A minibinder against a Brachybacterium DUF4232 domain-containing protein

The starting design has 84 residues and lays its first helix across the strands and loops of a DUF4232 domain-containing protein from Brachybacterium. All structures and binding outcomes here are computational estimates, and none has been measured.

Target sequence: MKELSFDETAPVADELVVEVVAVDSVTAGRDIPGEVRGPAVKVQIQVENVGDRPVDTSGASVNLTYGDDDRIPAPAVVDDTSAVLPFSLEPGDTAVATYTFSVPLDYAGNVRIMVDVLAEEPDVVFTGPRP

Starting design: HDEEEEELELEFEIEDEKGRVPIRVEISLPEDADEEERKEFLEAVRFYINQVKFLLKMYEDNPKIRVQLLIILVKLLRILAKNQ

Folding the sequences together gives this model.
Amino acid sequence: MKELSFDETAPVADELVVEVVAVDSVTAGRDIPGEVRGPAVKVQIQVENVGDRPVDTSGASVNLTYGDDDRIPAPAVVDDTSAVLPFSLEPGDTAVATYTFSVPLDYAGNVRIMVDVLAEEPDVVFTGPRP
Amino acid sequence: HDEEEEELELEFEIEDEKGRVPIRVEISLPEDADEEERKEFLEAVRFYINQVKFLLKMYEDNPKIRVQLLIILVKLLRILAKNQ
């Protein structure tokens, strides 16, 4: 598994280019009785189709772990800024996925962002400091 | 089934053996939701399906957690199938 920094780009096969365009510390959570909003990391991932045919991106996912060697899965938080990739990405088109993950405020280590855009290709992993 | 007698609501939380909560879902679709609200709800369902699939890989050696994840996955997939 190859890990990239947040400022690197990742070609995936001859079809896609993946990059992180933002990693931000936010307060997130739904405003629902009994639920407490909490510290989170918002991740924006850009995917461009650099090939010459449509790519099926309906199964794509973005996930985050923290805790360094413990690789603790961060729970996803869905709000009005959340955006998944489209079902299909046309040649030359670009899309941005927005994911928010609950990460404790006192965690100051690295986070790992795993991007799975094509099932038969390895995941792309971006690593960097918690924002 | 055509008269929609209930609001659609998903609420679940899974706690692992270390007391961590790798996934928490609480979403609902009111009966009077418009087309845009239905679209947003279904996009949230897709979002959680992808999270559950990731967690199924992460917890591949934990049958207790996997059973809970699979139950929720089936519920989420049924919602997508009924609302295409």
């Amino acid at each position: 598994m190859k890990e990239l920094s947040f400022d690197e780009t990742a070609p995936v096969a001859d079809e896609l280019v993946v990059e992180v365009v933002a990693v931000d510390s936010v307060t997130a959570g739904r405003d629902i009785p009994g639920e407490v909003r909490g510290p989170a990391v918002k991740v924006q991932i850009q995917v461009e189709n650099v090939g010459d045919r449509p790519v099926d991106t309906s199964g794509a996912s973005v996930n985050l772990t923290y805790g360094d060697d413990d690789r603790i899965p961060a729970p996803a938080v869905v709000d009005d800024t959340s955006a998944v990739l489209p079902f299909s990405l046309e040649p030359g088109d670009t899309a941005v996925a927005t994911y928010t993950f609950s990460v404790p405020l006192d965690y100051a280590g690295n986070v790992r962002i795993m991007v799975d855009v094509l099932a038969e290709e390895p995941d792309v992993v971006f690593t960097g400091p918690r924002p | 089934h055509d008269e929609e007698e209930e609001e659609l609501e998903l609420e679940f939380e899974i706690e692992d053996e270390k007391g961590r909560v790798p996934i928490r879902v609480e979403i609902s679709l009111p009966e009077d939701a418009d087309e845009e609200e239905r679209k947003e709800f279904l996009e949230a369902v897709r979002f959680y399906i992808n999270q559950v699939k990731f967690l199924l890989k992460m917890y591949e050696d934990n049958p207790k957690i996997r059973v809970q994840l699979l139950i929720i996955l089936v519920k989420l997939l049924r919602i997508l199938a009924k609302n295409q």

On the binder's helix, Phe47, Tyr48 and Gln51 cover the target's hydrophobic stretch around Ala76 and Val78, with Phe47 also reaching target Val84 and Tyr99. Arg46 rests on target Phe87, Asn50 hydrogen-bonds to the backbone of target Ala60, and Phe54 lies on target Asn63 and Met114. Leu55, Met58 and Pro22 gather around target Pro73, while Arg20 leans on target Ile72. Each mutant is compared with the baseline, the best design so far, and residues are the binder's unless assigned to the target.

Mutant 1. Glu43→Val + Asn50→Gly is predicted to bind far better. Glu43 only grazed target Val84, whereas valine packs against target Ser82 and Val84. Glycine gives up the hydrogen bond to target Ala60, yet Arg46 gains contact with target Val84 and Phe54 with target Thr65. A nonpolar group at 43 and less bulk at 50 may let the helix settle more closely, though their effects cannot be separated. Both enter the baseline.

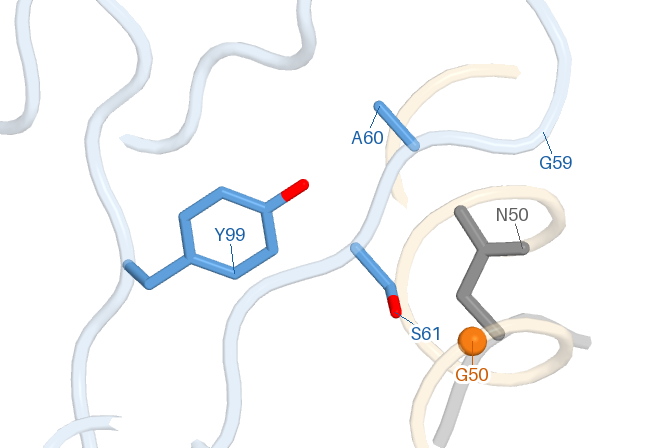
Asn50→Gly beside target Gly59, Ala60, Ser61 and Tyr99, with the old side chain in gray, the new in orange and the target's residues in blue. The close-ups each come from a single predicted structure, whose polar contacts are dashed; some don't hold up in repeat predictions, and the text doesn't count them.

Mutant 2. With Glu40→Lys + Lys57→Arg, predicted binding is better. Lys40 replaces an acid near target Asp80 with a salt bridge, and Arg57 keeps the bridge that lysine made to target Asp123. The charge reversal is the more visible change, but either substitution could contribute. Both are carried forward.

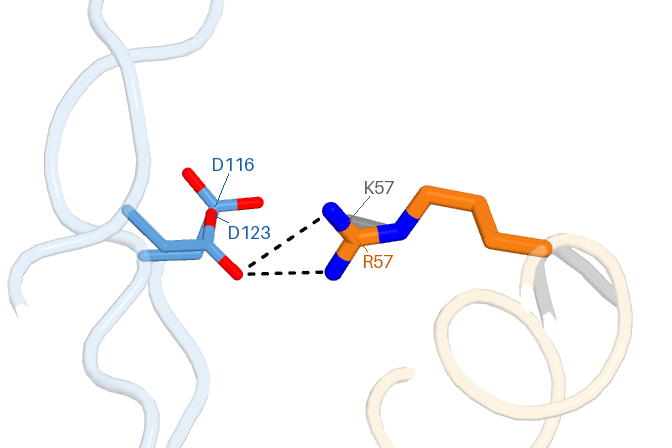
Lys57→Arg near target Asp116 and Asp123.

Mutant 3. Ala44→Met + Arg57→Lys is predicted to bind far worse. Position 44 still touches target Val78 and position 57 still pairs with target Asp123, but Val43 loses target Ser82. Methionine may be too bulky for the space, although the return to lysine could also matter. The baseline stands.

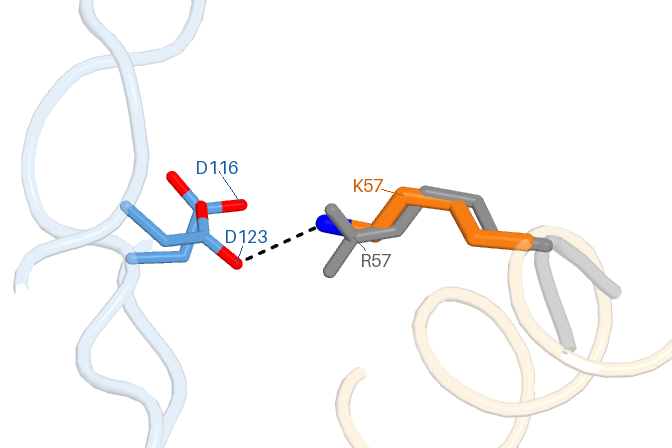
Arg57→Lys with target Asp116 and Asp123.

Mutant 4. Phe47→Ile gives better predicted binding. Isoleucine keeps the hydrophobic contacts with target Val78, Val84 and Tyr99 while dropping those the ring made with target Ser82, Ala83 and Thr98. The smaller, branched side chain presumably fits this patch more comfortably despite touching less of it. Ile47 joins the baseline.

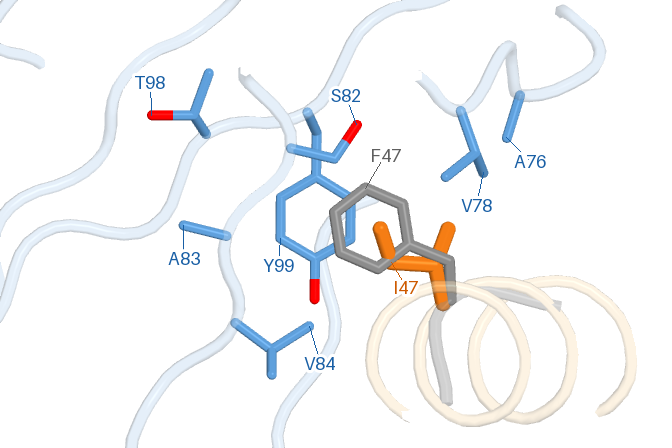
Phe47→Ile among target Val78, Val84, Tyr99 and their neighbors.

Mutant 5. Met58→His leaves predicted binding about the same. Histidine keeps methionine's contact with target Pro73 and adds packing and a backbone hydrogen bond at target Arg71. The new bond may only repay the cost of shielding a polar ring from water. Met58 stays.

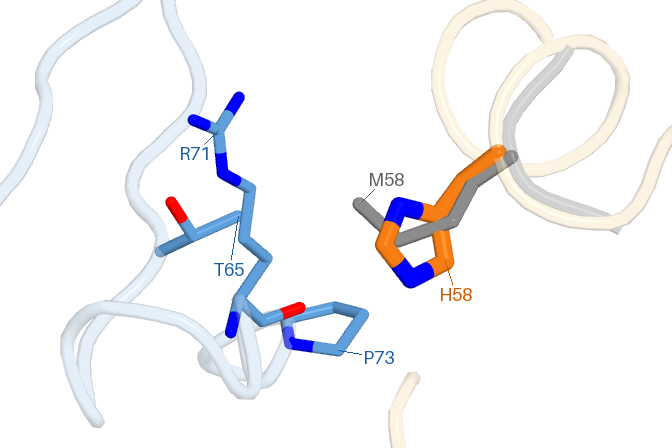
Met58→His near target Thr65, Arg71 and Pro73.

Mutant 6. Arg24→Ser is predicted to bind about as well as the baseline. Either side chain on this strand only brushes target Pro75 and Ala76, so the arginine appears to contribute little. The substitution is not kept.

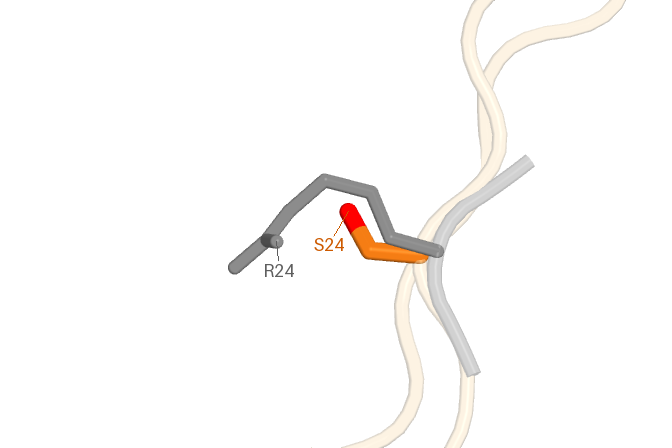
Arg24→Ser, with no target residue close enough to be drawn.

Mutant 7. For Arg20→Asn + Gln84→Trp, the prediction is far worse binding. Position 20 leaves target Ile72 for a faint contact with target Ala119, and Pro22 comes off target Pro73. At the binder's end, tryptophan lies on target Arg30, whereas glutamine was near target Phe87. This suggests a shifted pose, which either substitution could cause. Both are dropped.

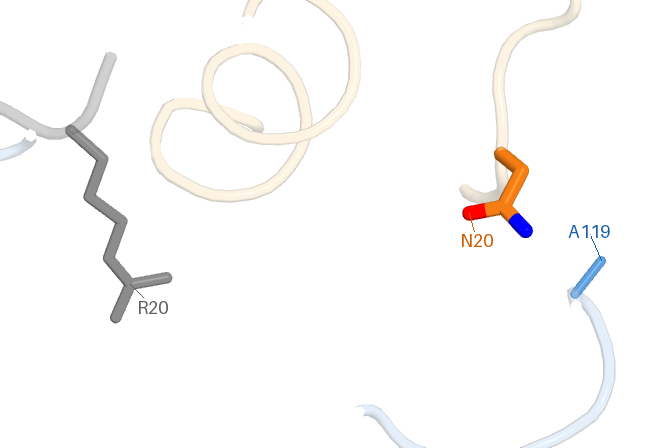
Arg20→Asn near target Ala119, with the old binder laid onto the new pose.

Mutant 8. Asp2→Asn + Tyr59→Phe is predicted to bind worse. Position 2 has no lasting target contact in either form. Phenylalanine loses tyrosine's light touch on target Pro73, and Arg20 slips off target Ile72. The tyrosine hydroxyl may help organize this edge, but that is uncertain. Neither substitution is kept.

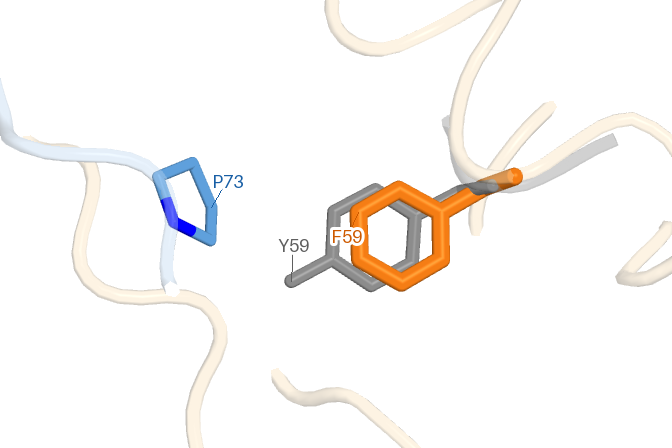
Tyr59→Phe beside target Pro73.

Mutant 9. Pro22→Val + Asp34→Thr makes no real difference to predicted binding. Valine covers target Pro73 as proline did, suggesting that either small nonpolar group serves, and position 34 stays clear of the target. The baseline is unchanged.

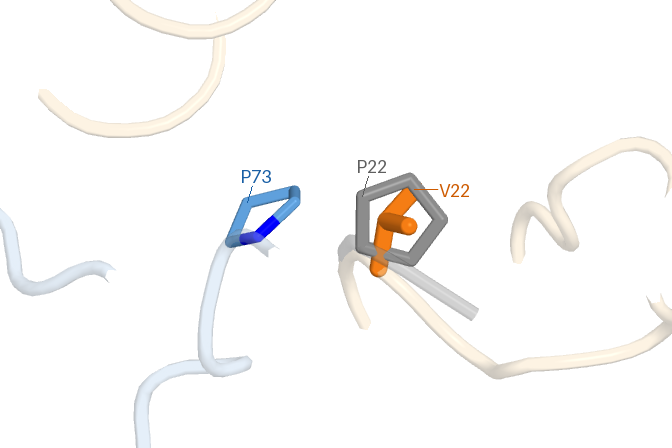
Pro22→Val against target Pro73.

Mutant 10. With Glu26→Val + Ala44→Pro, the design is expected to bind worse. Valine removes a like-charge pairing with target Glu35 and just reaches target Arg30. Proline still contacts target Val78, but the bridge from Lys40 to target Asp80 disappears. Proline lacks a backbone NH and may distort the helix, outweighing any electrostatic relief. Both are set aside.

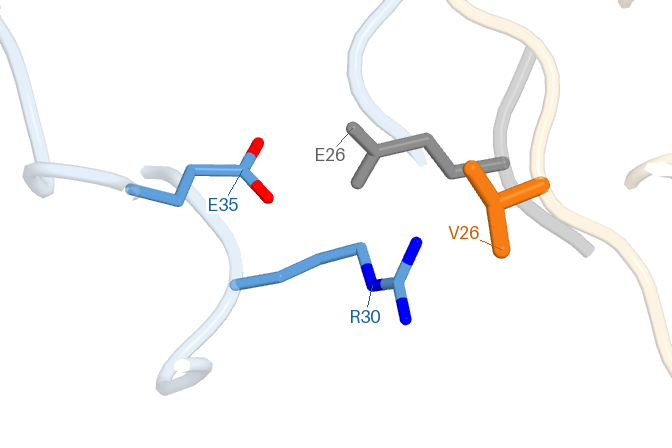
Glu26→Val near target Arg30 and Glu35.

Mutant 11. Ser28→Lys has essentially no effect on predicted binding. Neither residue holds a contact with the target, so the added charge apparently finds no partner. Ser28 remains.

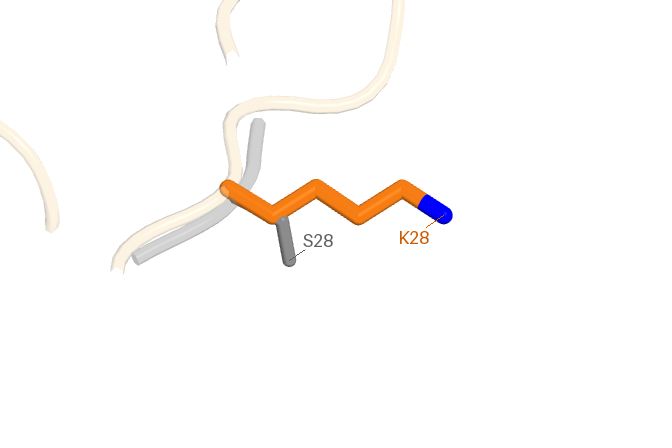
Ser28→Lys, with no target residue within drawing range.

Mutant 12. Ile23→Thr + Tyr48→Arg is predicted to bind worse. Threonine loses a marginal contact with target Pro75. Arginine exchanges tyrosine's packing on target Val78 for a hydrogen bond to the backbone of target Ala76, and Gln51 loses its own bond there. Uncovering the valine may be costly, as may a polar residue in the binder's strand. The pair is dropped.

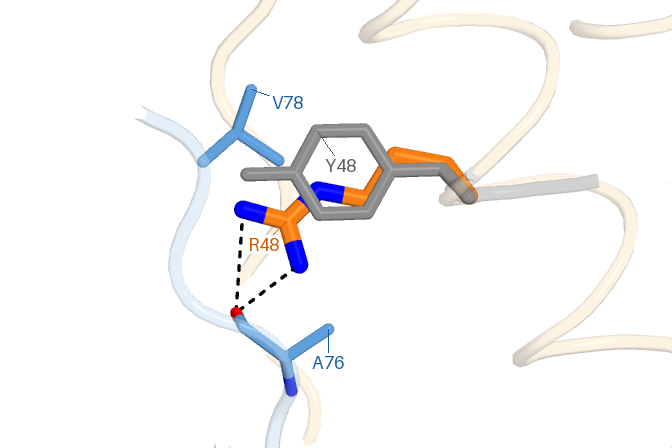
Tyr48→Arg beside target Ala76 and Val78.

Mutant 13. Predicted binding holds roughly level with Arg24→Val + Gln51→Ala. Position 24 loses its faint contacts. Alanine gives up glutamine's hydrogen bonds to the backbone of target Ala74 and Ala76 and its packing on target Pro75 and Ala76, merely skimming target Asn63. Those interactions seem dispensable, though the contacts do not show why. The baseline stays.

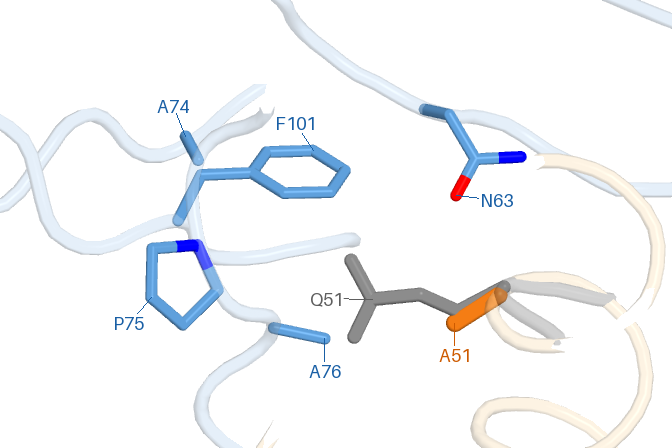
Gln51→Ala among target Asn63, Ala74, Pro75, Ala76 and Phe101.

Mutant 14. Val43→Lys + Tyr59→Phe gives worse predicted binding. Lysine preserves the packing on target Ser82 and Val84 and adds a hydrogen bond to that serine's backbone, while Phe59 again loses target Pro73. A charge may suit position 43 poorly, but Phe59, shared with mutant 8, could equally be responsible. Neither is carried forward.

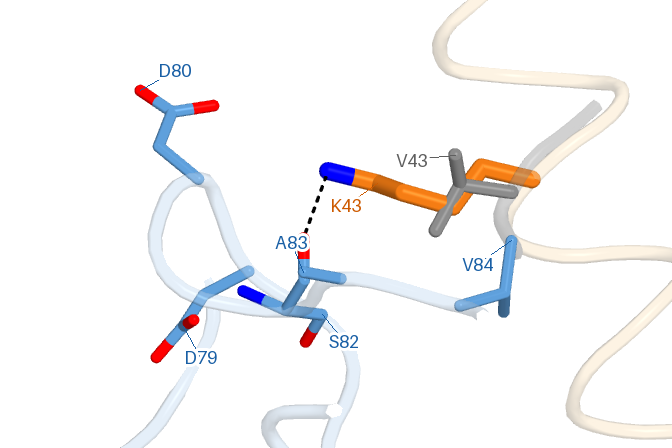
Val43→Lys beside the target loop containing Asp80, Ser82 and Val84.

Mutant 15. Arg24→Pro + Glu26→Arg is expected to bind worse. Arg26 removes the like-charge pairing with target Glu35 but forms no salt bridge, and Pro24 only grazes target Pro75. Lys18 gains target Asp70, while Arg20 and Pro22 lose target Ile72 and Pro73. Since serine and valine were tolerated at 24, proline may be disturbing the strand's backbone, though Arg26 could share the blame. Both are discarded.

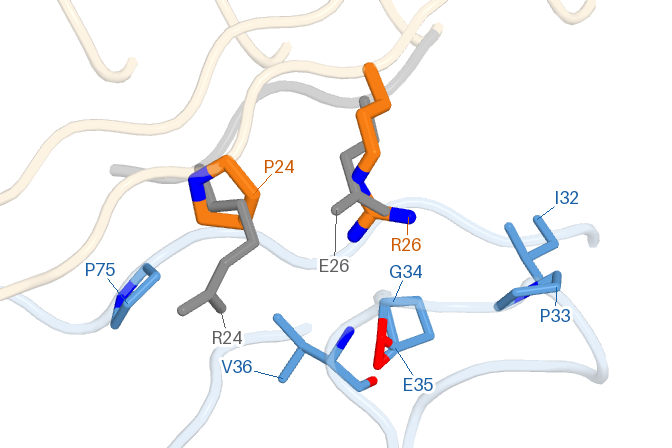
Glu26→Arg and Arg24→Pro near target Glu35 and Pro75.

Mutant 16. Ala44→Leu + Gln51→Ile is predicted to bind far worse. Leucine still meets target Val78, while isoleucine keeps only target Ala76 and makes no hydrogen bonds. Losing those bonds was tolerated in mutant 13, so crowding at 44 or an awkward branched residue at 51 seems more likely. The baseline is retained.

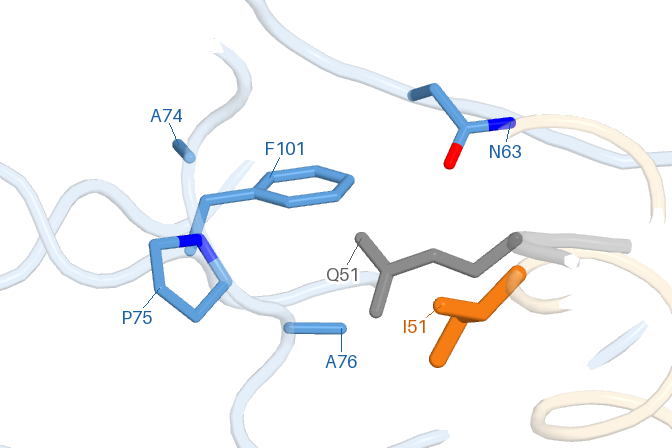
Gln51→Ile near target Asn63, Ala74, Pro75 and Ala76.

Mutant 17. For Gln51→Arg + Gln84→Leu, predicted binding is worse. Arginine leaves target Ala76 and hydrogen-bonds to target Asn63 and the backbone of target Pro73 and Ala74. Leucine firms up the contact with target Phe87, and Arg57 gains a bridge to target Asp116, but Phe54 loses target Thr65. The cost of burying a charge may exceed these gains, although neither substitution is tested alone. Both are left out.

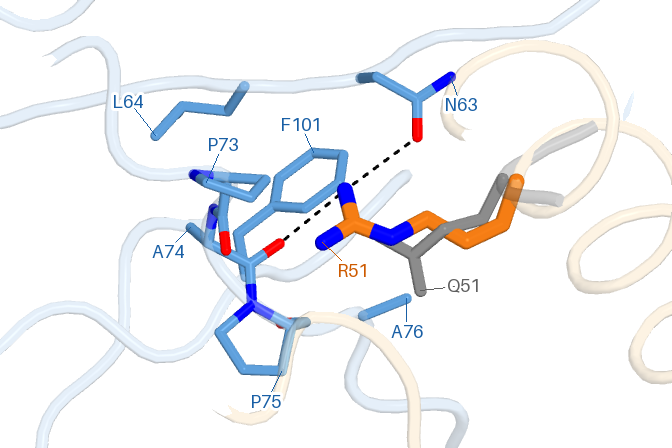
Gln51→Arg among target Asn63, Pro73, Ala74 and Ala76.

The best design is mutant 4, carrying Glu40→Lys + Glu43→Val + Phe47→Ile + Asn50→Gly + Lys57→Arg. It is predicted to bind far better than the start, with a confidently modelled interface.

Final design: HDEEEEELELEFEIEDEKGRVPIRVEISLPEDADEEERKKFLVAVRIYIGQVKFLLRMYEDNPKIRVQLLIILVKLLRILAKNQ

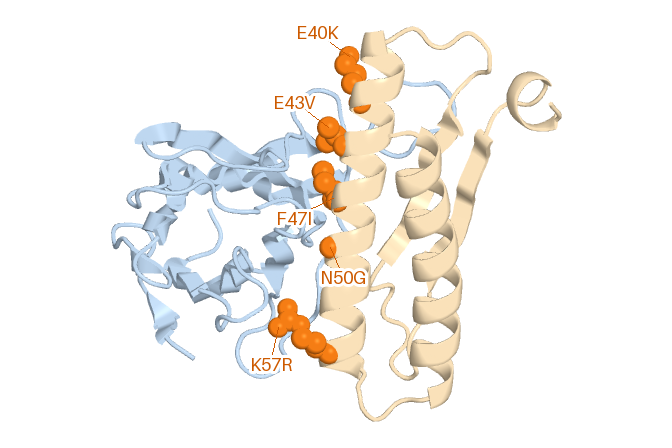
The final complex, with the target pale blue, the binder pale orange and side chains that differ from the start as orange spheres.

The predictions favor a close-fitting helix with compact side chains at its center and positive charges on either side. Ile47, the only gain isolated by a single substitution, sits on target Val78, Val84 and Tyr99, supported by Val43, Ala44 and Tyr48, with Gly50 leaving room nearby. Lys40 and Arg57 pair with target Asp80 and Asp123. Phe54 on target Met114 and Arg46 and Leu55 on target Phe87 and Pro73 complete the helix's contacts, though these three are never varied. Outside the helix, Arg20 and a small nonpolar residue at 22 hold target Ile72 and Pro73.

On the evidence of paired substitutions, the predictions disfavor bulk at 44, proline at 24 or 44, arginine at 48, isoleucine or arginine at 51, and phenylalanine at 59. Extra hydrogen bonds bring no predicted gain in these mutants, so this target appears to reward fit above added contacts.